Client: A helical glutamate, surrounded by antibody side chains, stands out on my target, a KTSC domain-containing protein from Methanoculleus.

Target: MQSRVVASGAITSAEYDQHSGSLDILFGNGETFRYYGVPPDVYRGLMASTSPMAYFEVAIEGRYSFTRTTR

Starting antibody Fv: VH: QVQLVETGGGLVQPGGSLRLSCEASEIDFSRYFWTWVRQAPGKGLEWVSLITRRGYTFLSDSLKGRFTVSRDNSKNTMNLEMNSLRAGDTAVYYCARYRAGTGHDMDVWGQGTTVTVSS VL: AIQLTQSPSSLSASVGDRVTITCQATHDVGSFYNWYQQKPGKAPKLLIYDISNLHTGVPSRFSGSGFGTTFTFTISSLQPEDIATYFCHQFVYDEHIFGPGTKVEIK

A model of the two together, with the target as the first chain:
């Protein structure tokens, strides 16, 4: 059974620019974070994961510099 | 220096249960991801489970439904509940800490605790 | 299912020799590849993380590289204290997978 993802902070969508290595992640609270220097295989892992928030925690969070895009 | 100590191993009959515990001397225990890895006698390493800072758990597919991992940050411990044990679960069980900021490589390991499943 | 193989399964070499171990993945899905050393009766020890990065305190004679589904681990000049079994390790999707190990001995 998959782990249950808590709705607050859940990943709603992700967009990746392979040219720049820029990964934009939209969270369920409406905030978008842009992560820089993300290898393509990390993005592919996020898209392939059955638990995207758990994958974010183990492979992305705290590893790449980022900016918060307001909204 | 961070040290990890596993306890709770022992001899158990098939179908039995054991609870393993991993106690860490890490002041920042709550800031790390933690994992269990096992090694059957004369065999290689096999990943068992992990638990994240937020408490998400992952288990090896073959062990889902039988094993449960948990953590207690107030006691600096991680636990592995093992149920419906089989001969194939006989192994040394290591706890390990993931390297800071990641959940994909293990930089500190305990000495291991031995689980023997035998009739 | 994703699996790792290692070759050779064992090797014997002289002090000072260059030693190379190959890890092969069944799928090129990208991921994090790591190498561990395990001496007899001891817990594993991280040597190399994310293909080629030496973990703190690891001697520079150890190195890693890789491309596609093939990843290599090299000891440039084998020392007596390097007698151990070496495991490759991969994090892919939601799984951690270890190779079967390569036992390294001194002639």
């Amino acid at each position: 059974m998959q782990s249950r993802v808590v709705a607050s902070g859940a990943i709603t969508s992700a967009e990746y620019d392979q040219h720049s290595g820029s990964l934009d992640i939209l969270f369920g609270n409406g905030e978008t974070f842009r992560y820089y220097g993300v290898p393509p295989d990390v993005y592919r892992g996020l898209m392939a994961s059955t638990s995207p928030m758990a994958y974010f925690e183990v492979a992305i969070e705290g590893r790449y510099s980022f900016t918060r895009t307001t909204r | 220096q961070v040290q990890l100590v596993e306890t709770g191993g022992g001899l158990v009959q098939p179908g039995g249960s054991l609870r393993l515990s991993c106690e860490a001397s890490e002041i920042d225990f709550s800031r790390y991801f933690w994992t269990w890895v096992r090694q059957a006698p004369g065999k290689g390493l096999e990943w068992v489970s992990l638990i994240t800072r937020r408490g998400y758990t992952f288990l090896s597919d073959s062990l889902k439904g039988r094993f449960t991992v948990s953590r207690d940050n107030s006691k600096n411990t991680m636990n592995l509940e093992m149920n419906s044990l089989r001969a194939g679960d006989t192994a040394v069980y290591y706890c390990a800490r993931y390297r800071a900021g990641t959940g994909h490589d293990m930089d500190v390991w305990g000495q291991g605790t031995t689980v023997t499943v035998s009739s | 299912a994703i699996q790792l193989t290692q070759s050779p399964s064992s090797l014997s070499a002289s002090v000072g020799d260059r030693v190379t171990i190959t890890c092969q993945a069944t799928h090129d899905v990208g991921s994090f590849y790591n190498w561990y050393q395990q001496k007899p009766g001891k817990a594993p020890k991280l040597l190399i993380y994310d293909i080629s990065n030496l973990h703190t305190g690891v001697p520079s004679r150890f190195s890693g590289s890789g491309f596609g589904t093939t990843f290599t681990f090299t000891i440039s000049s084998l020392q007596p204290e390097d007698i151990a079994t070496y495991f490759c390790h991969q994090f892919v999707y939601d799984e951690h997978i270890f190779g079967p190990g390569t036992k390294v001995e001194i002639k």

Consultant: That is E57, numbering each chain sequentially. All structures and binding changes here are a model's predictions, not observations.

Client: What does Y to R at heavy position 56 do? The tyrosine rests against target M53 and A54.

Consultant: Computed binding goes down sharply, and no reliable pose emerges. A charged, flexible arginine is probably a poor replacement for a ring covering nonpolar residues.

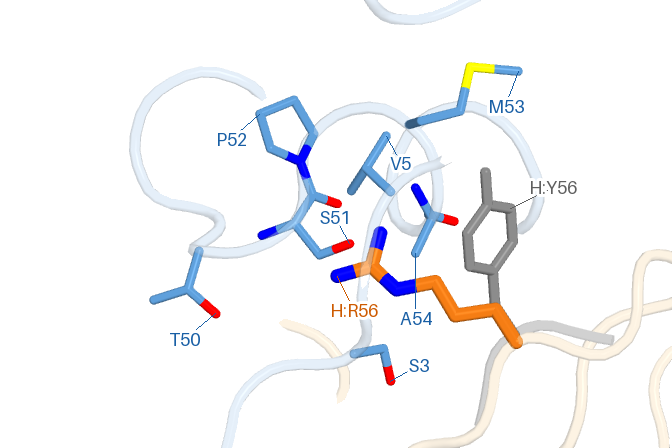
Y to R at heavy position 56 near target M53 and A54, with the old side chain gray, the new orange and the target blue. Here and below, any dashes link polar atoms that lie close in one sampled model; only those that persist from model to model count as bonds in the text.

Client: And G to F at heavy position 103? The glycine makes a backbone-to-backbone hydrogen bond with target V58.

Consultant: It is predicted to be very damaging, leaving the pose uncertain. With the main chains so close, a ring may not fit unless its surroundings change.

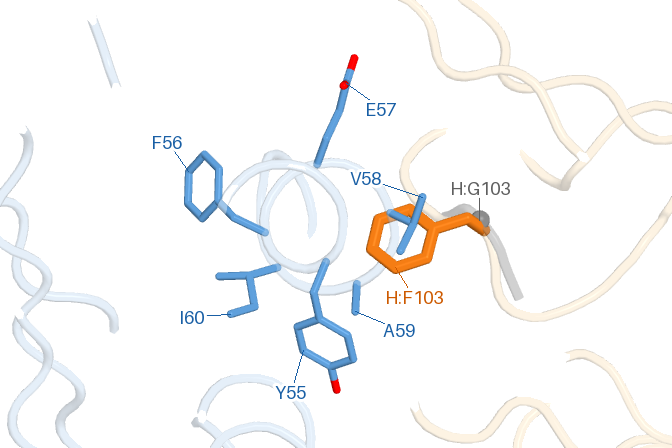
G to F at heavy position 103 near target V58 and A59.

Client: Suppose that mutation comes with F to I at heavy position 33 and F to M at light position 91. Heavy F33 touches target E57 and V58; light F91 touches Y55, V58 and A59.

Consultant: Predicted binding is essentially unchanged, so the starting design remains the incumbent. The pose shifts: heavy F103 lies against V58 and A59, heavy I33 keeps V58, and light M91 has no lasting contact. Removing those rings may make room for the new one, though neither removal is isolated.

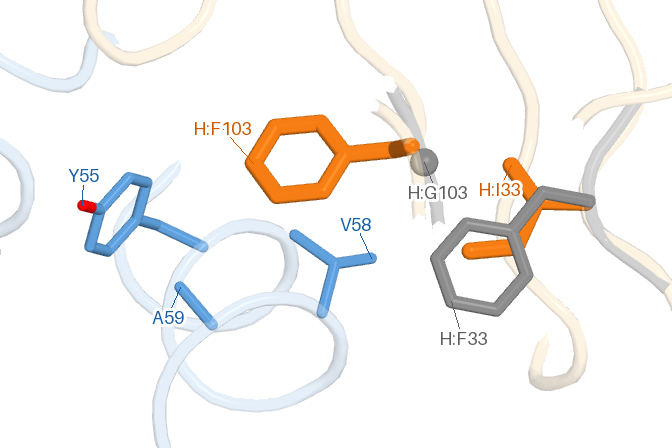
G to F at heavy position 103 and F to I at heavy position 33, near target Y55, V58 and A59.

Client: What about R to S at heavy position 54, Y to T at heavy position 56 and S to G at light position 31? Heavy R54 forms salt bridges with target E57 and E61 and, like heavy Y56, touches M53. Light S31 has no stable contact.

Consultant: This variant is predicted to bind far worse, with no dependable pose. Losing charge pairing and nonpolar cover could explain it, but the blame cannot be divided.

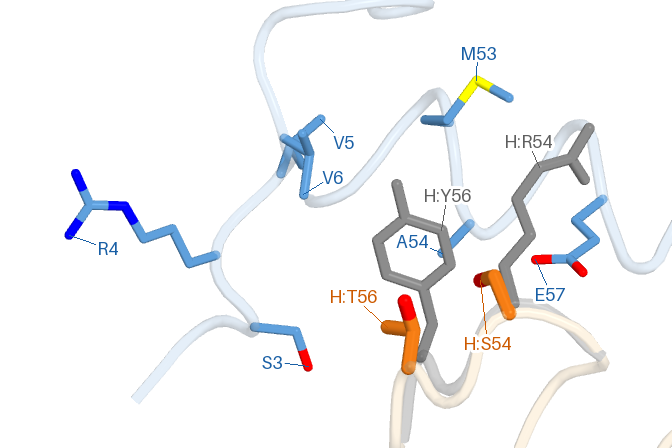
R to S at heavy position 54 and Y to T at heavy position 56, near target M53, A54 and E57.

Client: And S to G at light position 31 alone, where the serine has no regular partner?

Consultant: Predicted binding is reduced, and the pose is again uncertain. The contacts do not explain it; glycine may loosen the loop.

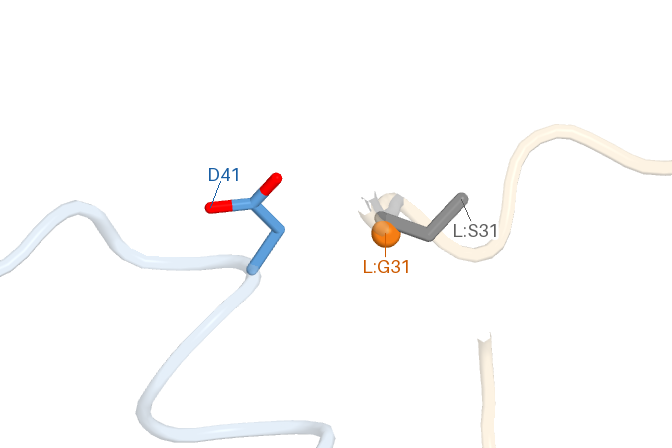
S to G at light position 31 near target D41.

Client: How does F to H at heavy position 33 fare, given the ring's contacts with target E57 and V58?

Consultant: Computed binding goes up, making this the incumbent. Heavy H33 still lies against E57 and adds a hydrogen bond to its backbone. A polar ring seems to suit this spot by both packing and bonding.

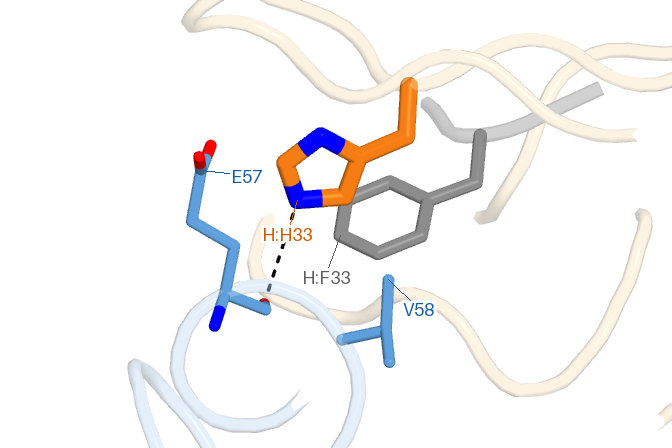
F to H at heavy position 33 beside target E57 and V58.

Client: What of G to S at heavy position 103, the glycine bonded to target V58?

Consultant: It is expected to hurt. The serine touches V58 and hydrogen-bonds to its backbone, but the link between main chains goes, as does the salt bridge from heavy R53 to target E61. Even a small side chain apparently disturbs this close fit.

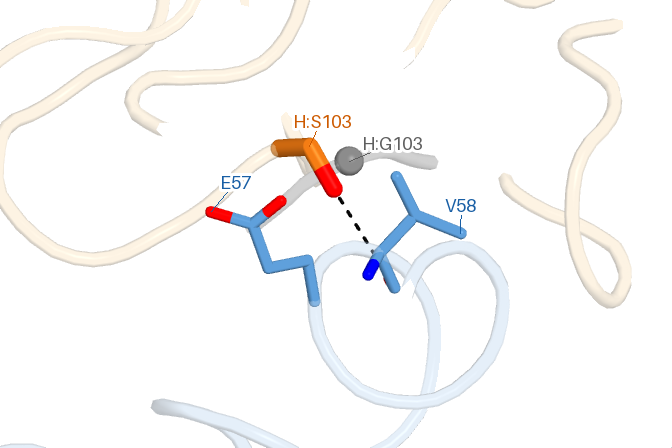
G to S at heavy position 103 beside target E57 and V58.

Client: Heavy L50 now only grazes target V58. What happens with L to Y at position 50?

Consultant: The variant is predicted to bind worse. Tyrosine reaches target A54 and V58, but heavy F58 loses target Y55. The larger ring may crowd its neighbour.

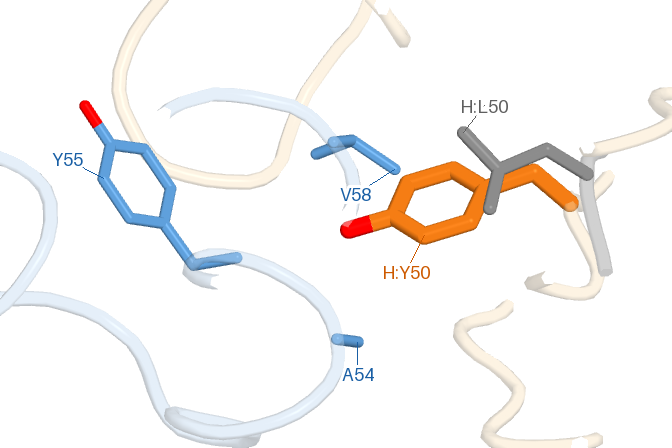
L to Y at heavy position 50 near target A54, Y55 and V58.

Client: And H to D at heavy position 104? The histidine just brushes target V58 and R63.

Consultant: It is predicted to be tolerated, without displacing the incumbent. Aspartate forms a salt bridge with R63, while heavy H33 loses its hold on target E57. The gain and loss may cancel.

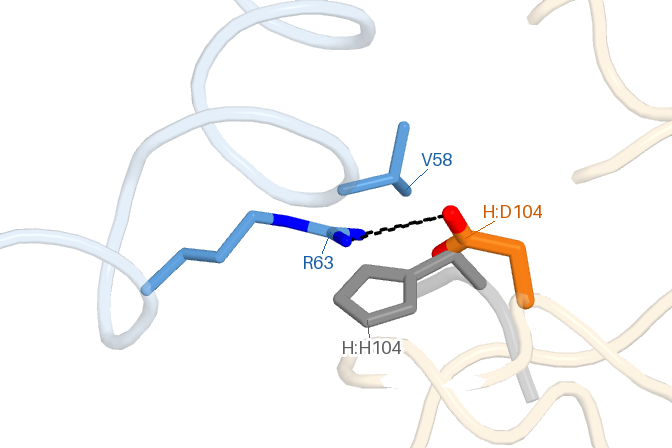
H to D at heavy position 104 near target V58 and R63.

Client: What about R to K at heavy position 54? Besides bridging target E57 and E61, the arginine touches M53 and bonds to the A7 backbone.

Consultant: Computed binding goes down. Lysine keeps the E61 bridge and a backbone bond to E57, but loses the E57 bridge, M53 and A7. Charge alone seems insufficient, since arginine's broad guanidinium group can serve several partners at once.

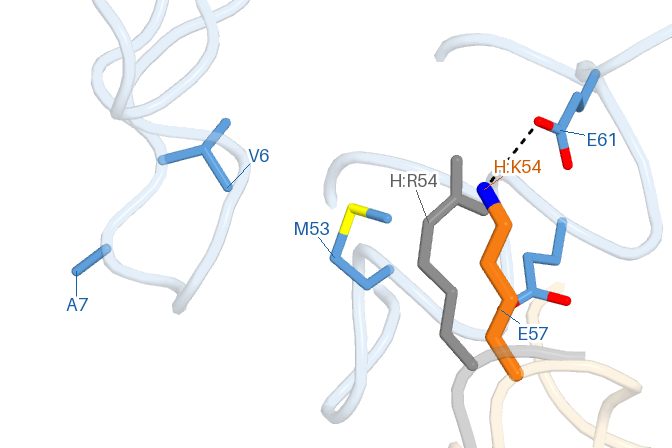
R to K at heavy position 54 among target A7, M53, E57 and E61.

Client: And L to R at heavy position 50, with its faint contact to target V58?

Consultant: Predicted binding is reduced. Arginine scarcely reaches target A54 and V58, and heavy F58 again loses target Y55. As with tyrosine, a longer side chain seems to unsettle nearby packing.

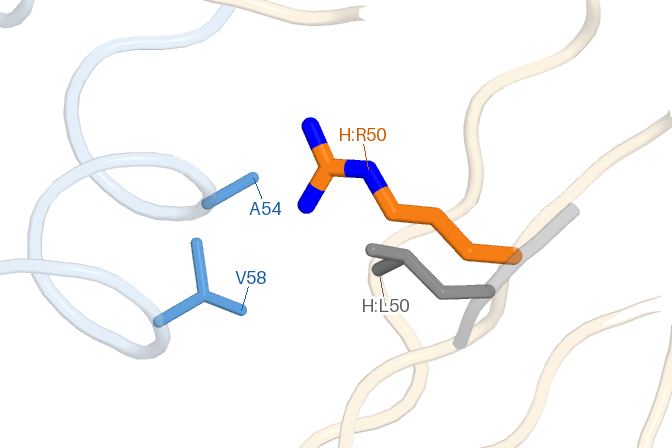
L to R at heavy position 50 near target A54 and V58.

Client: Light G30 hardly touches target D41. What does G to V at position 30 do?

Consultant: It is predicted to be advantageous and becomes the incumbent. The backbone of light V30 hydrogen-bonds to D41, and light D28 gains a salt bridge with target R44. Valine probably steadies the loop, since the new bond comes from its main chain.

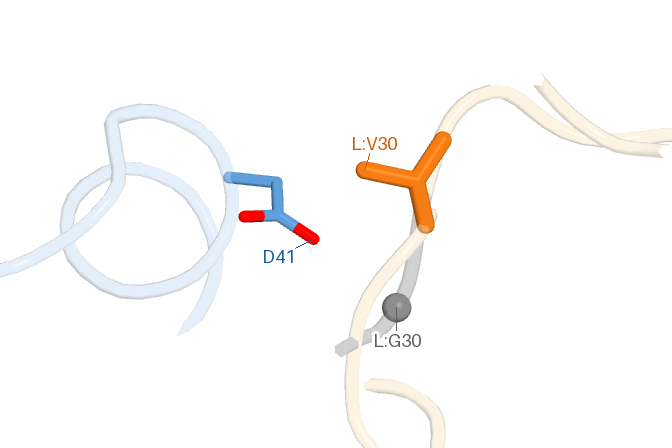
G to V at light position 30 beside target D41.

Client: Then V to I at light position 30, where the backbone holds target D41?

Consultant: Computed binding stays about level, and valine is kept. The D41 bond persists, although heavy R53 loses its bridge to target E61. Either branched side chain seems to support the loop.

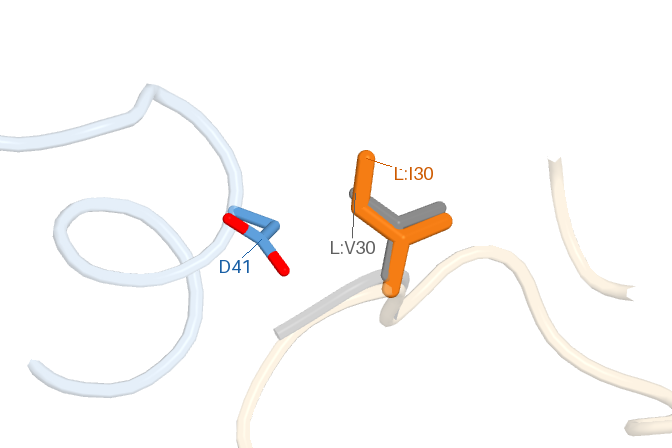
V to I at light position 30 beside target D41.

Client: Take F to L at heavy position 58, H to G at heavy position 104 and S to T at light position 31. In the incumbent, heavy F58 touches target S51, A54 and Y55, heavy H104 hydrogen-bonds to R63, and light S31 to D41.

Consultant: Predicted binding is improved, and all three carry forward. Heavy L58 keeps only A54, heavy G104 skims V58, and light T31 rests on target P39. Light V29 gains packing against D41 and light Y93 against R44, though the D28 salt bridge goes. Closer light-chain packing may outweigh the losses, but no single mutation can be credited.

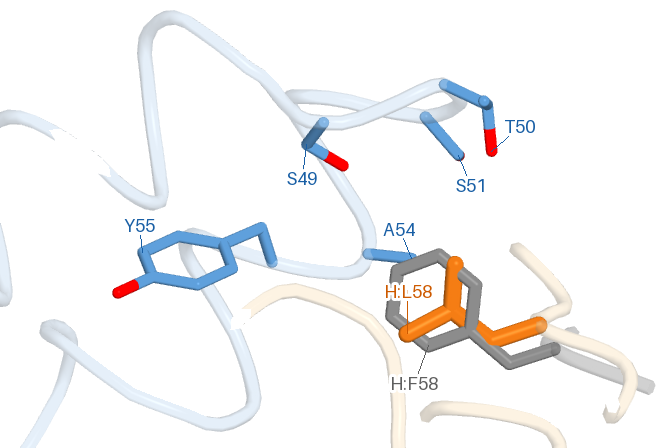
F to L at heavy position 58 near target S51, A54 and Y55.

Client: In that background, what about V to I at light position 30, still bonded to target D41?

Consultant: Predicted binding is effectively unchanged, so the incumbent stays. The backbone bond holds and light T31 now touches D41, but the extra carbon brings no evident benefit.

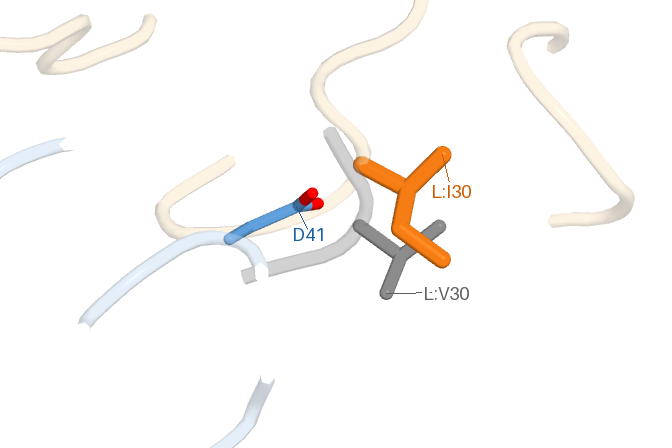
V to I at light position 30 next to target D41.

Client: Which design is best overall?

Consultant: The one with heavy H33, L58 and G104 and light V30 and T31. It is predicted to bind far better than the start, with a confidently modelled interface.

Its sequence: VH: QVQLVETGGGLVQPGGSLRLSCEASEIDFSRYHWTWVRQAPGKGLEWVSLITRRGYTLLSDSLKGRFTVSRDNSKNTMNLEMNSLRAGDTAVYYCARYRAGTGGDMDVWGQGTTVTVSS VL: AIQLTQSPSSLSASVGDRVTITCQATHDVVTFYNWYQQKPGKAPKLLIYDISNLHTGVPSRFSGSGFGTTFTFTISSLQPEDIATYFCHQFVYDEHIFGPGTKVEIK

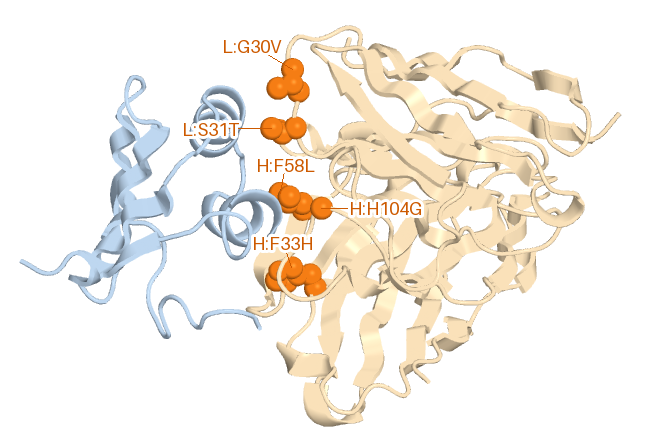
The whole final complex, with the target pale blue, the binder pale orange and side chains differing from the start as orange spheres.

Client: So what does this target want?

Consultant: The predictions favor surrounding target E57 and E61 with heavy H33, T52, R53 and R54, particularly a polar ring at 33 and arginine at 54. Target M53 and A54 suit the aromatic heavy Y56, while V58 suits a compact leucine at heavy 50 and glycine at heavy 103.

On the light chain, they favor valine or isoleucine at 30, with its backbone bonded to target D41. Light F32, F91 and Y93 cover the target helices, D50 pairs with R63, and D94 bonds to S49 and T50, though none of these is varied alone.

They argue against lysine at heavy 54, arginine at heavy 56, long side chains at heavy 50, glycine at light 31, and enlarging heavy 103 without making room.